# Nanobody designs against ribosomal protein uL18

The target is the bacterial large ribosomal subunit protein uL18.

Target sequence: MVEVAKKTKRESWLGRKNRVRKKARGDQEKPRLAVYRSGKHIYAQIIDDIAGTTVTAASSREKEFLSSAGDSKGSDKDGAGKVGTLLGERAKAKGVERVVFDRNGFLYHGRVKALADAVREEGVKF

Starting nanobody, with residues numbered sequentially along the chain: EVQLLESGGGEVQPGGSLRLSCAASGFTFSSYRMSWYRQAPGKQREWVSTIFTVGVALYAESVKGRFTISRDNAKNTLYLQMSSLRAEDTAVYYCAAKRKGSIRGSAKSPSAYDYWGQGTLVTVKP

Co-folded model of the target and the binder:
């Protein structure tokens, strides 16, 4: 019998997961810099995808950003740059020298670019 | 020809305040991360605070809430406003500069710094 069986939810999910494996992936030596943004805030993580751990992170919601922000906000480029500076320093303190940049589907301009440029200016290569 | 000249040290009673200054010359001040370090007698030099080119400021836990780092790029001067001083704050305080974009260590690593001042003594009387 060869009835054409519908793909199960598991089989469909595995197909999507396999395509996701072609996204940027990080490891211990070159972890992934992942950026997320909303209208009000910007977030970034440095992730070792092999170990399944977050090496470090920074965001416009955390106390260290708020105490240094002045008039800058997570909704603007200056704030995104400050989040990038925090992340870059934390990355260097953890011995991270290089990252694989993951825009998470966002365009490389505006706040995403400002954050990435600030991380690069802290001496992280990508 | 690069110089970092600290001033403003002196003796102060517990609970008192001092403002340290570091006059910089011989390099493009606005392109450098600036830090304060201190060294108590018989101890290793320890990181106190860093101000990044974008104005983000970080503090050692032991001084957070009591010390404020600032910079004036027009005057090529770094400042440390110290308040609520304690005996354990007694040390020689050093100004240090690290070029942005440098791949050498984090701001908390003394080996990462390009230039150092000669220091100014702060004594908090018992």
């Amino acid at each position: 019998m060869v009835e054409v069986a519908k793909k199960t939810k598991r089989e469909s999910w595995l197909g999507r997961k396999n395509r996701v494996r072609k996204k940027a992936r990080g490891d211990q030596e070159k972890p992934r810099l992942a950026v997320y943004r909303s209208g009000k805030h910007i977030y970034a993580q440095i992730i070792d995808d092999i170990a399944g751990t977050t090496v470090t992170a920074a965001s416009s919601r955390e106390k260290e950003f708020l105490s240094s922000a002045g008039d800058s906000k997570g909704s603007d480029k200056d704030g995104a740059g400050k989040v990038g500076t925090l992340l870059g320093e934390r990355a260097k303190a953890k011995g991270v020298e290089r990252v694989v940049f993951d825009r998470n589907g966002f365009l490389y301009h505006g706040r995403v670019k400002a954050l990435a440029d600030a991380v690069r200016e802290e001496g992280v290569k990508f | 020809e690069v110089q970092l000249l600290e001033s403003g040290g002196g003796e102060v009673q517990p609970g008192g305040s001092l403002r340290l200054s570091c006059a910089a010359s011989g390099f493009t001040f606005s392109s450098y991360r600036m830090s304060w370090y201190r060294q108590a007698p018989g101890k290793q030099r320890e990181w106190v605070s860093t101000i990044f080119t974008v104005g983000v400021a970080l503090y050692a836990e032991s001084v957070k809430g009591r010390f404020t780092i600032s910079r004036d790029n027009a005057k090529n001067t770094l400042y440390l406003q110290m308040s609520s001083l304690r005996a354990e704050d007694t040390a020689v305080y050093y100004c240090a500069a690290k070029r942005k974009g440098s791949i050498r260590g984090s701001a908390k690593s003394p080996s990462a710094y390009d230039y150092w001042g000669q220091g100014t003594l702060v004594t908090v009387k018992p």

Every structure here is modelled, and every verdict on binding is a prediction drawn from the modelled interface, not a measurement.

## Design 1

Problem: The starting nanobody is the first incumbent. What does V56→I, in CDR2, do to it?

Solution: It is predicted to diminish binding, so the incumbent stays. Binder V56 rests against target K82, T85 and L86, whereas the isoleucine variant cannot be placed reliably on the target. The extra methyl group may be hard to accommodate in the interface as it is arranged here.

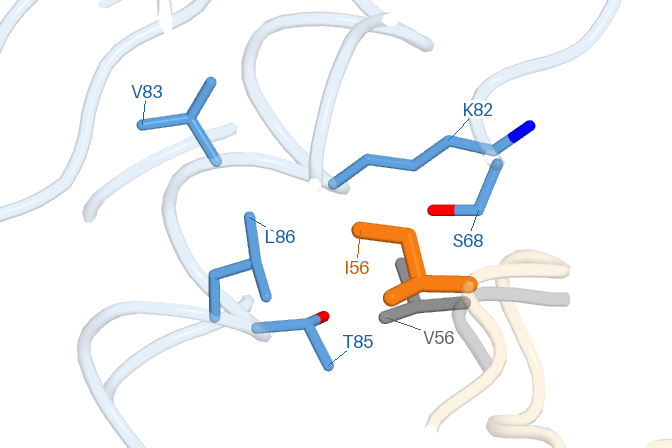
V56→I, with the old side chain in gray, the new one in orange, and target S68, K82, V83, T85 and L86 in blue. Throughout, dashed lines are the polar contacts of just the one model drawn; the text follows the consensus of the predictions, so the two can differ.

## Design 2

Problem: How does L58→I + G105→E, in CDR2 and CDR3 respectively, compare with the incumbent?

Solution: The pair is predicted to bind worse and is dropped. Binder L58 lies against target E89, and binder G105 only grazes target K92. The variant's binding position is uncertain. Isoleucine branches closer to the backbone than leucine, and glutamate adds bulk and charge while limiting loop flexibility. Either substitution could be responsible.

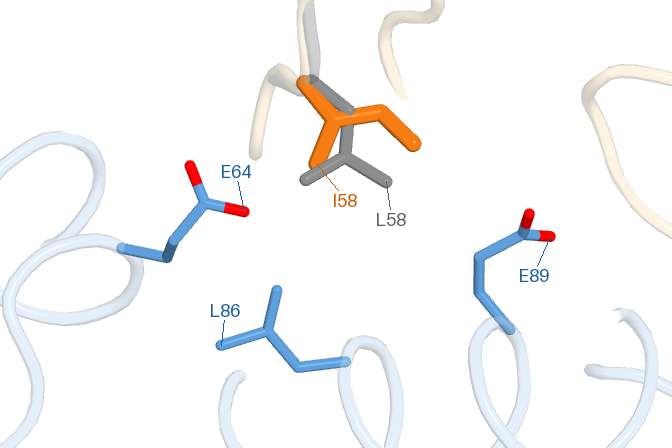
L58→I, overlaid on the incumbent's pose, with target E64, L86 and E89.

## Design 3

Problem: What follows from K98→Y, near the start of CDR3?

Solution: A predicted gain follows, and this design becomes the incumbent. Neither the lysine nor the tyrosine keeps a steady contact with the target, so direct contacts do not explain the result. An uncharged aromatic side chain might help support the loop's shape.

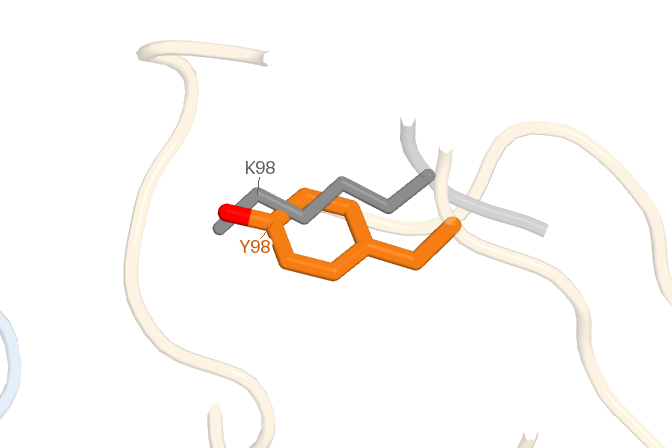
K98→Y, with no target residue near enough to be drawn.

## Design 4

Problem: With binder Y98 carried forward, what is the effect of F52→L in CDR2?

Solution: It is predicted to diminish binding sharply, and the incumbent stands. The ring of binder F52 sits against target T85, E89 and E122, all in helices. With leucine, no dependable complex emerges. Even polar side chains offer carbon surfaces for packing, and a broad, flat ring probably covers these better than leucine does.

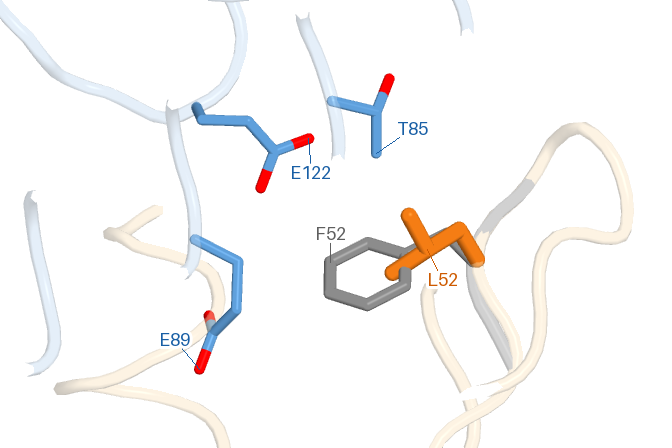
F52→L, superimposed on the incumbent's pose, beside target T85, E89 and E122.

## Design 5

Problem: How does the CDR3 pair K100→R + S106→Y fare?

Solution: It gives a large predicted loss and is set aside. Binder K100 leans on target E121 and forms a salt bridge with it, while binder S106 nestles against target K92 and A93. The variant has no reliable placement. Arginine keeps the charge but changes its geometry, and tyrosine may be too large for the serine's space. Their effects cannot be separated here.

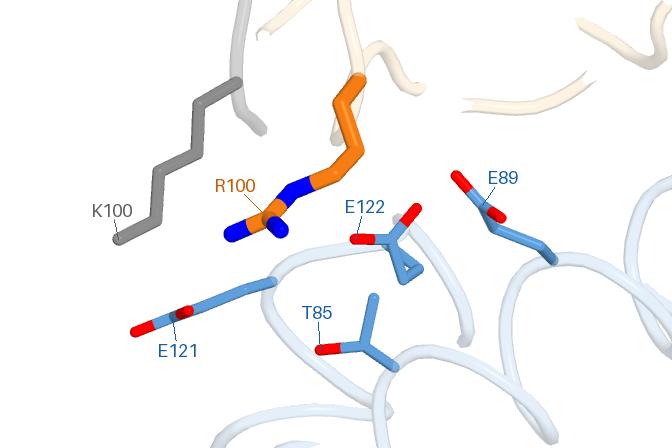
K100→R with target T85, E89, E121 and E122.

## Design 6

Problem: What happens with L58→N in CDR2?

Solution: The design is predicted to bind far worse, so leucine stays. In the incumbent, binder L58 touches target E64 and E89, but the asparagine variant settles into no clear binding position. Asparagine is similar in outline to leucine yet polar, which suggests that this position needs a nonpolar surface against the glutamates' carbon stems.

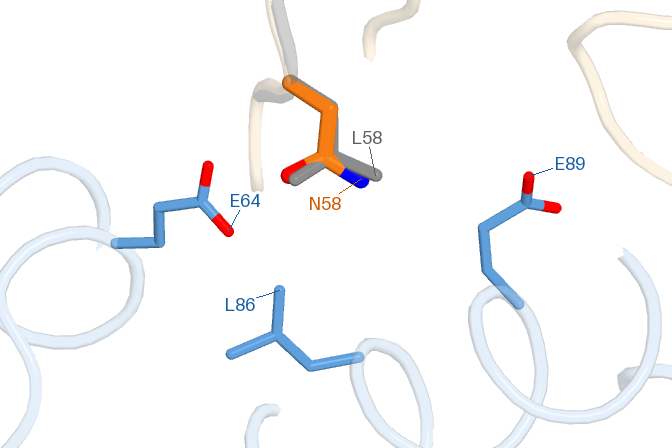
L58→N, laid over the incumbent's pose, near target E64, L86 and E89.

## Design 7

Problem: How does I103→L, in CDR3, affect predicted binding?

Solution: It causes a large predicted loss and is not kept. Binder I103 makes a backbone hydrogen bond to target K92 and rests on target G123. The leucine variant cannot be positioned with confidence. Leucine offers the same backbone groups and similar bulk, so the contacts give no clear explanation, though different branching might alter the loop's shape.

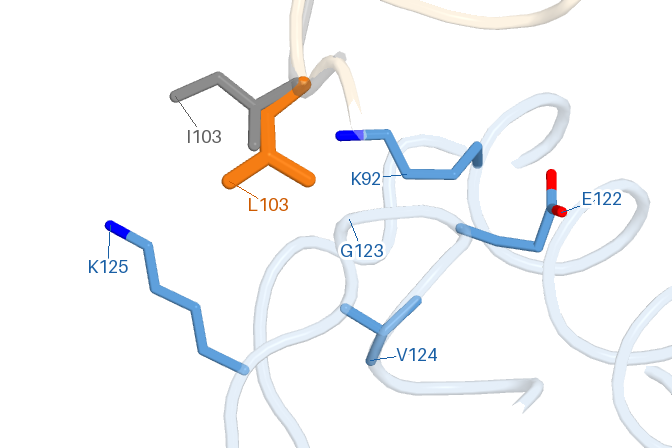
I103→L, placed on the incumbent's pose, with target K92, E122, G123, V124 and K125.

## Design 8

Problem: What does F52→L + S102→R, spanning CDR2 and CDR3, do?

Solution: The combination is predicted to diminish binding greatly, leaving the incumbent in place. Binder F52 covers target T85, E89 and E122, while binder S102 merely brushes target E122 and G123. The variant's contacts are too uncertain to read. F52→L alone gives a large predicted loss in design 4, so all that can be said of the arginine is that it fails to compensate.

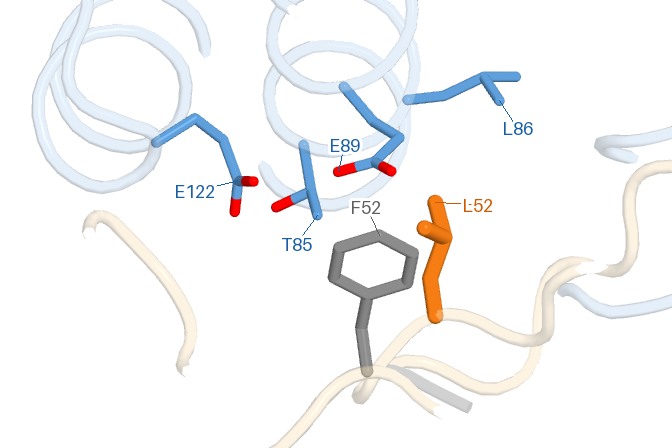
F52→L with target T85, L86, E89 and E122.

## Design 9

Problem: Does F52→Q bind better or worse in the prediction?

Solution: It is predicted to bind much worse, and phenylalanine is retained. The packing against target T85, E89 and E122 gives way to a poorly defined complex. Glutamine could in principle hydrogen-bond to these residues, but that apparently does not replace a rigid, nonpolar ring.

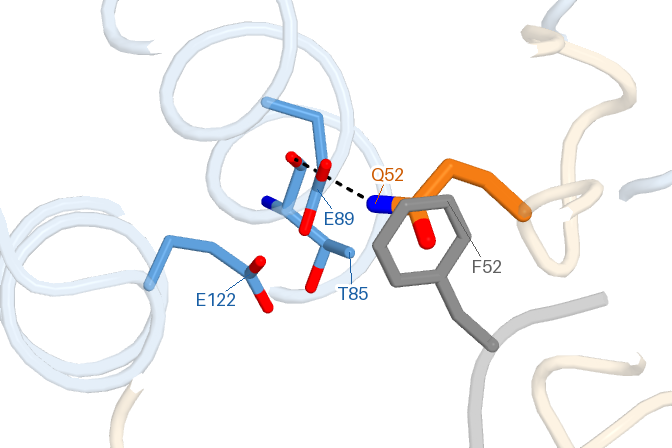
F52→Q beside target T85, E89 and E122.

## Design 10

Problem: What comes of S106→Y + A107→K, at adjacent CDR3 positions?

Solution: The result is a large predicted loss, and neither substitution is carried forward. Binder S106 fits against target K92 and A93, and binder A107 has a backbone hydrogen bond to target E89. Although lysine might pair with that glutamate, the variant finds no convincing placement. Crowding is a plausible cause. S106→Y also appears in design 5, making it a suspect, but neither design isolates it.

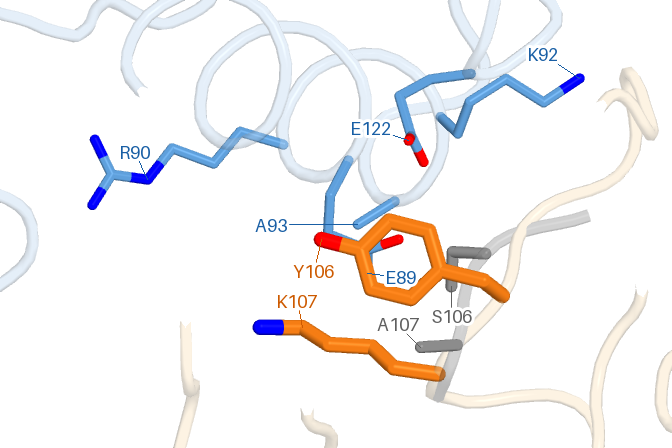
S106→Y + A107→K, overlaid on the incumbent's pose, with target E89, R90, K92, A93 and E122.

## Design 11

Problem: How does the incumbent respond to G55→A in CDR2?

Solution: Predicted binding falls steeply, so glycine stays. Binder G55 only skims target S68, and the alanine variant yields no trustworthy complex. So faint a contact explains little. Glycine permits backbone angles that alanine disfavors, and the CDR2 turn may depend on them.

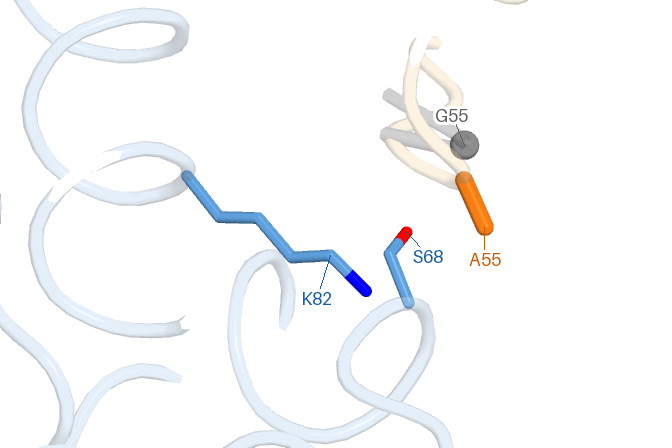
G55→A, superimposed on the incumbent's pose, near target S68 and K82.

## Design 12

Problem: What is the effect of R33→H + I103→D, in CDR1 and CDR3 respectively?

Solution: The pair is predicted to boost binding greatly, giving a new incumbent. Binder R33 forms a salt bridge with target E122 and a hydrogen bond to the backbone of target E121; H33 instead hydrogen-bonds to target E122. Binder D103 has no steady contact, giving up those of I103 with target K92 and G123.

The interface also shifts elsewhere. Binder Y98 now lies against target E89 and hydrogen-bonds to it, and binder V54 gains packing with target K82. Binder F52 leaves target E122, and binder G101 loses its backbone-to-backbone hydrogen bond with target E121. The shorter histidine may let the loops settle differently, or aspartate may suit the lysine-bearing surface nearby. The credit belongs to the pair.

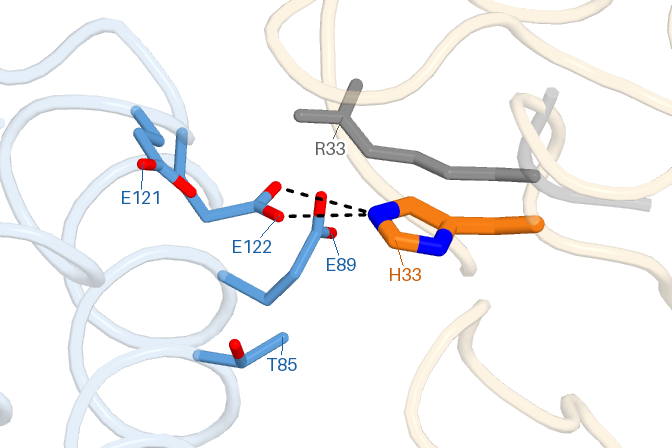
R33→H with target T85, E89, E121 and E122.

## Design 13

Problem: In a binder now carrying H33, Y98 and D103, what does F52→V do?

Solution: This design is predicted to bind far worse and is discarded. Binder F52 now spans target T85, L86 and E89, whereas valine leaves the binding position unresolved. It is probably too short to cover this helix face. Like leucine and glutamine, it also lacks the ring.

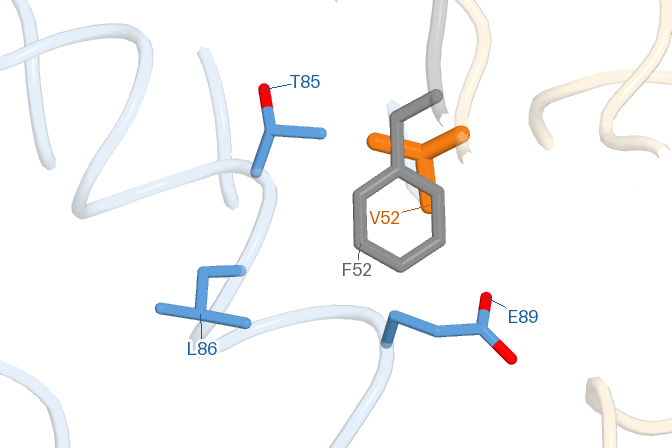
F52→V facing target T85, L86 and E89.

## Design 14

Problem: How does V56→I fare on the present incumbent?

Solution: This time it is predicted to bind better, and the design becomes the incumbent. Binder V56 contacts target K82 and L86, while I56 keeps K82 and trades L86 for target F65 and A69. Elsewhere, binder S106 loses its packing with target K92. The longer side chain appears to benefit from reaching a nonpolar patch. The predicted loss in design 1 suggests that this depends on the substitutions adopted since.

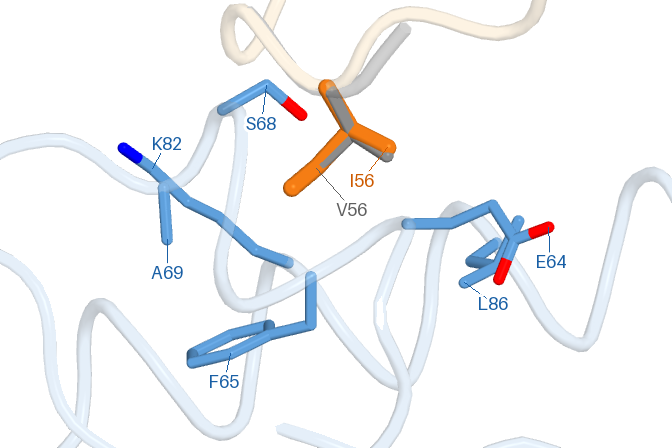
V56→I among target E64, F65, S68, A69, K82 and L86.

## Design 15

Problem: What results from V54→S + G101→S, in CDR2 and CDR3 respectively?

Solution: A large predicted loss results, and the incumbent holds. Binder V54 presses against target K82 and T85, with a backbone hydrogen bond to K82, but S54 scarcely reaches either. Binder position 101 brushes target E121, E122 and G123 in both versions, and target K92 only as glycine.

Binder I56 gains packing with target S68, binder K100 a backbone hydrogen bond to target K92, and binder S106 packing with that same lysine, while binder F52 loses target L86. Losing valine's nonpolar surface plausibly outweighs the new contacts, although replacing the flexible glycine may also matter.

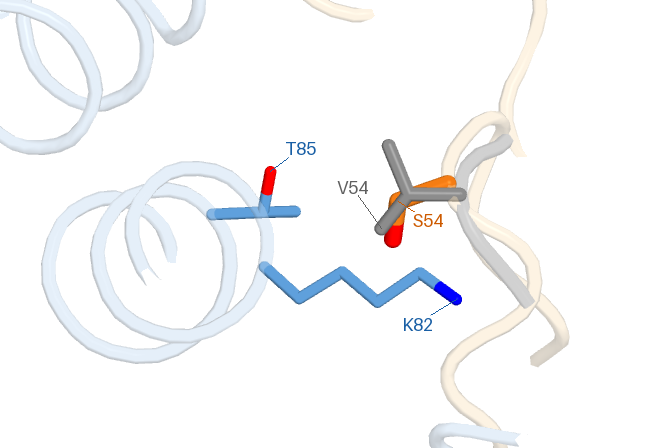
V54→S next to target K82 and T85.

## What this target wants from a binder

The best of the series is design 14, carrying R33→H + V56→I + K98→Y + I103→D. Its interface is modelled with confidence, and it is predicted to bind far better than the start.

Final sequence: EVQLLESGGGEVQPGGSLRLSCAASGFTFSSYHMSWYRQAPGKQREWVSTIFTVGIALYAESVKGRFTISRDNAKNTLYLQMSSLRAEDTAVYYCAAYRKGSDRGSAKSPSAYDYWGQGTLVTVKP

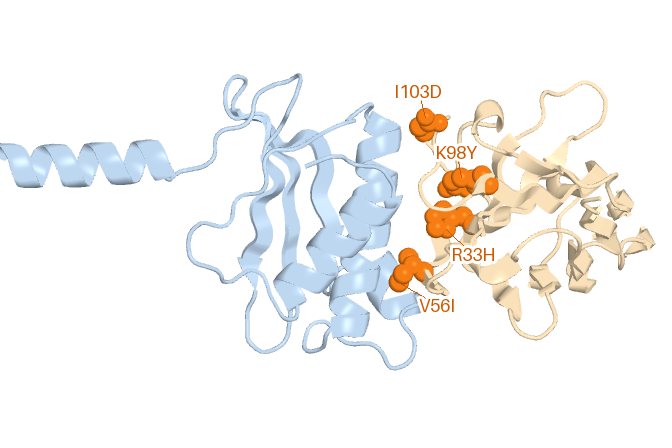
The final complex, with the target in pale blue, the binder in pale orange, and side chains that differ from the start as orange spheres.

The predictions favor a nonpolar CDR2 laid across the target's helices. Binder F52 supplies an aromatic ring against target T85, L86 and E89. Binder V54 meets target K82 and T85, and binder L58 meets target E64 and L86. Binder I56 reaches target F65, A69 and K82, but is favored over valine only in the background with H33, Y98 and D103. Glycine is preferred at binder position 55, and binder A57 adds a backbone hydrogen bond to target S68.

Around this core, the predictions favor polar partners for the target's glutamates: binder H33 for target E122, binder Y98 for target E89, and positively charged binder K100 for target E121. Small CDR3 residues complete the site, with binder S102 making a backbone hydrogen bond to target K92 and binder S106 resting on target A93.

In the binder, the predictions argue against removing the ring at 52, or placing alanine at 55, asparagine at 58 or leucine at 103. Serine at 54 and bulky residues at 106 and 107 also look unfavorable, though that evidence comes only from paired substitutions.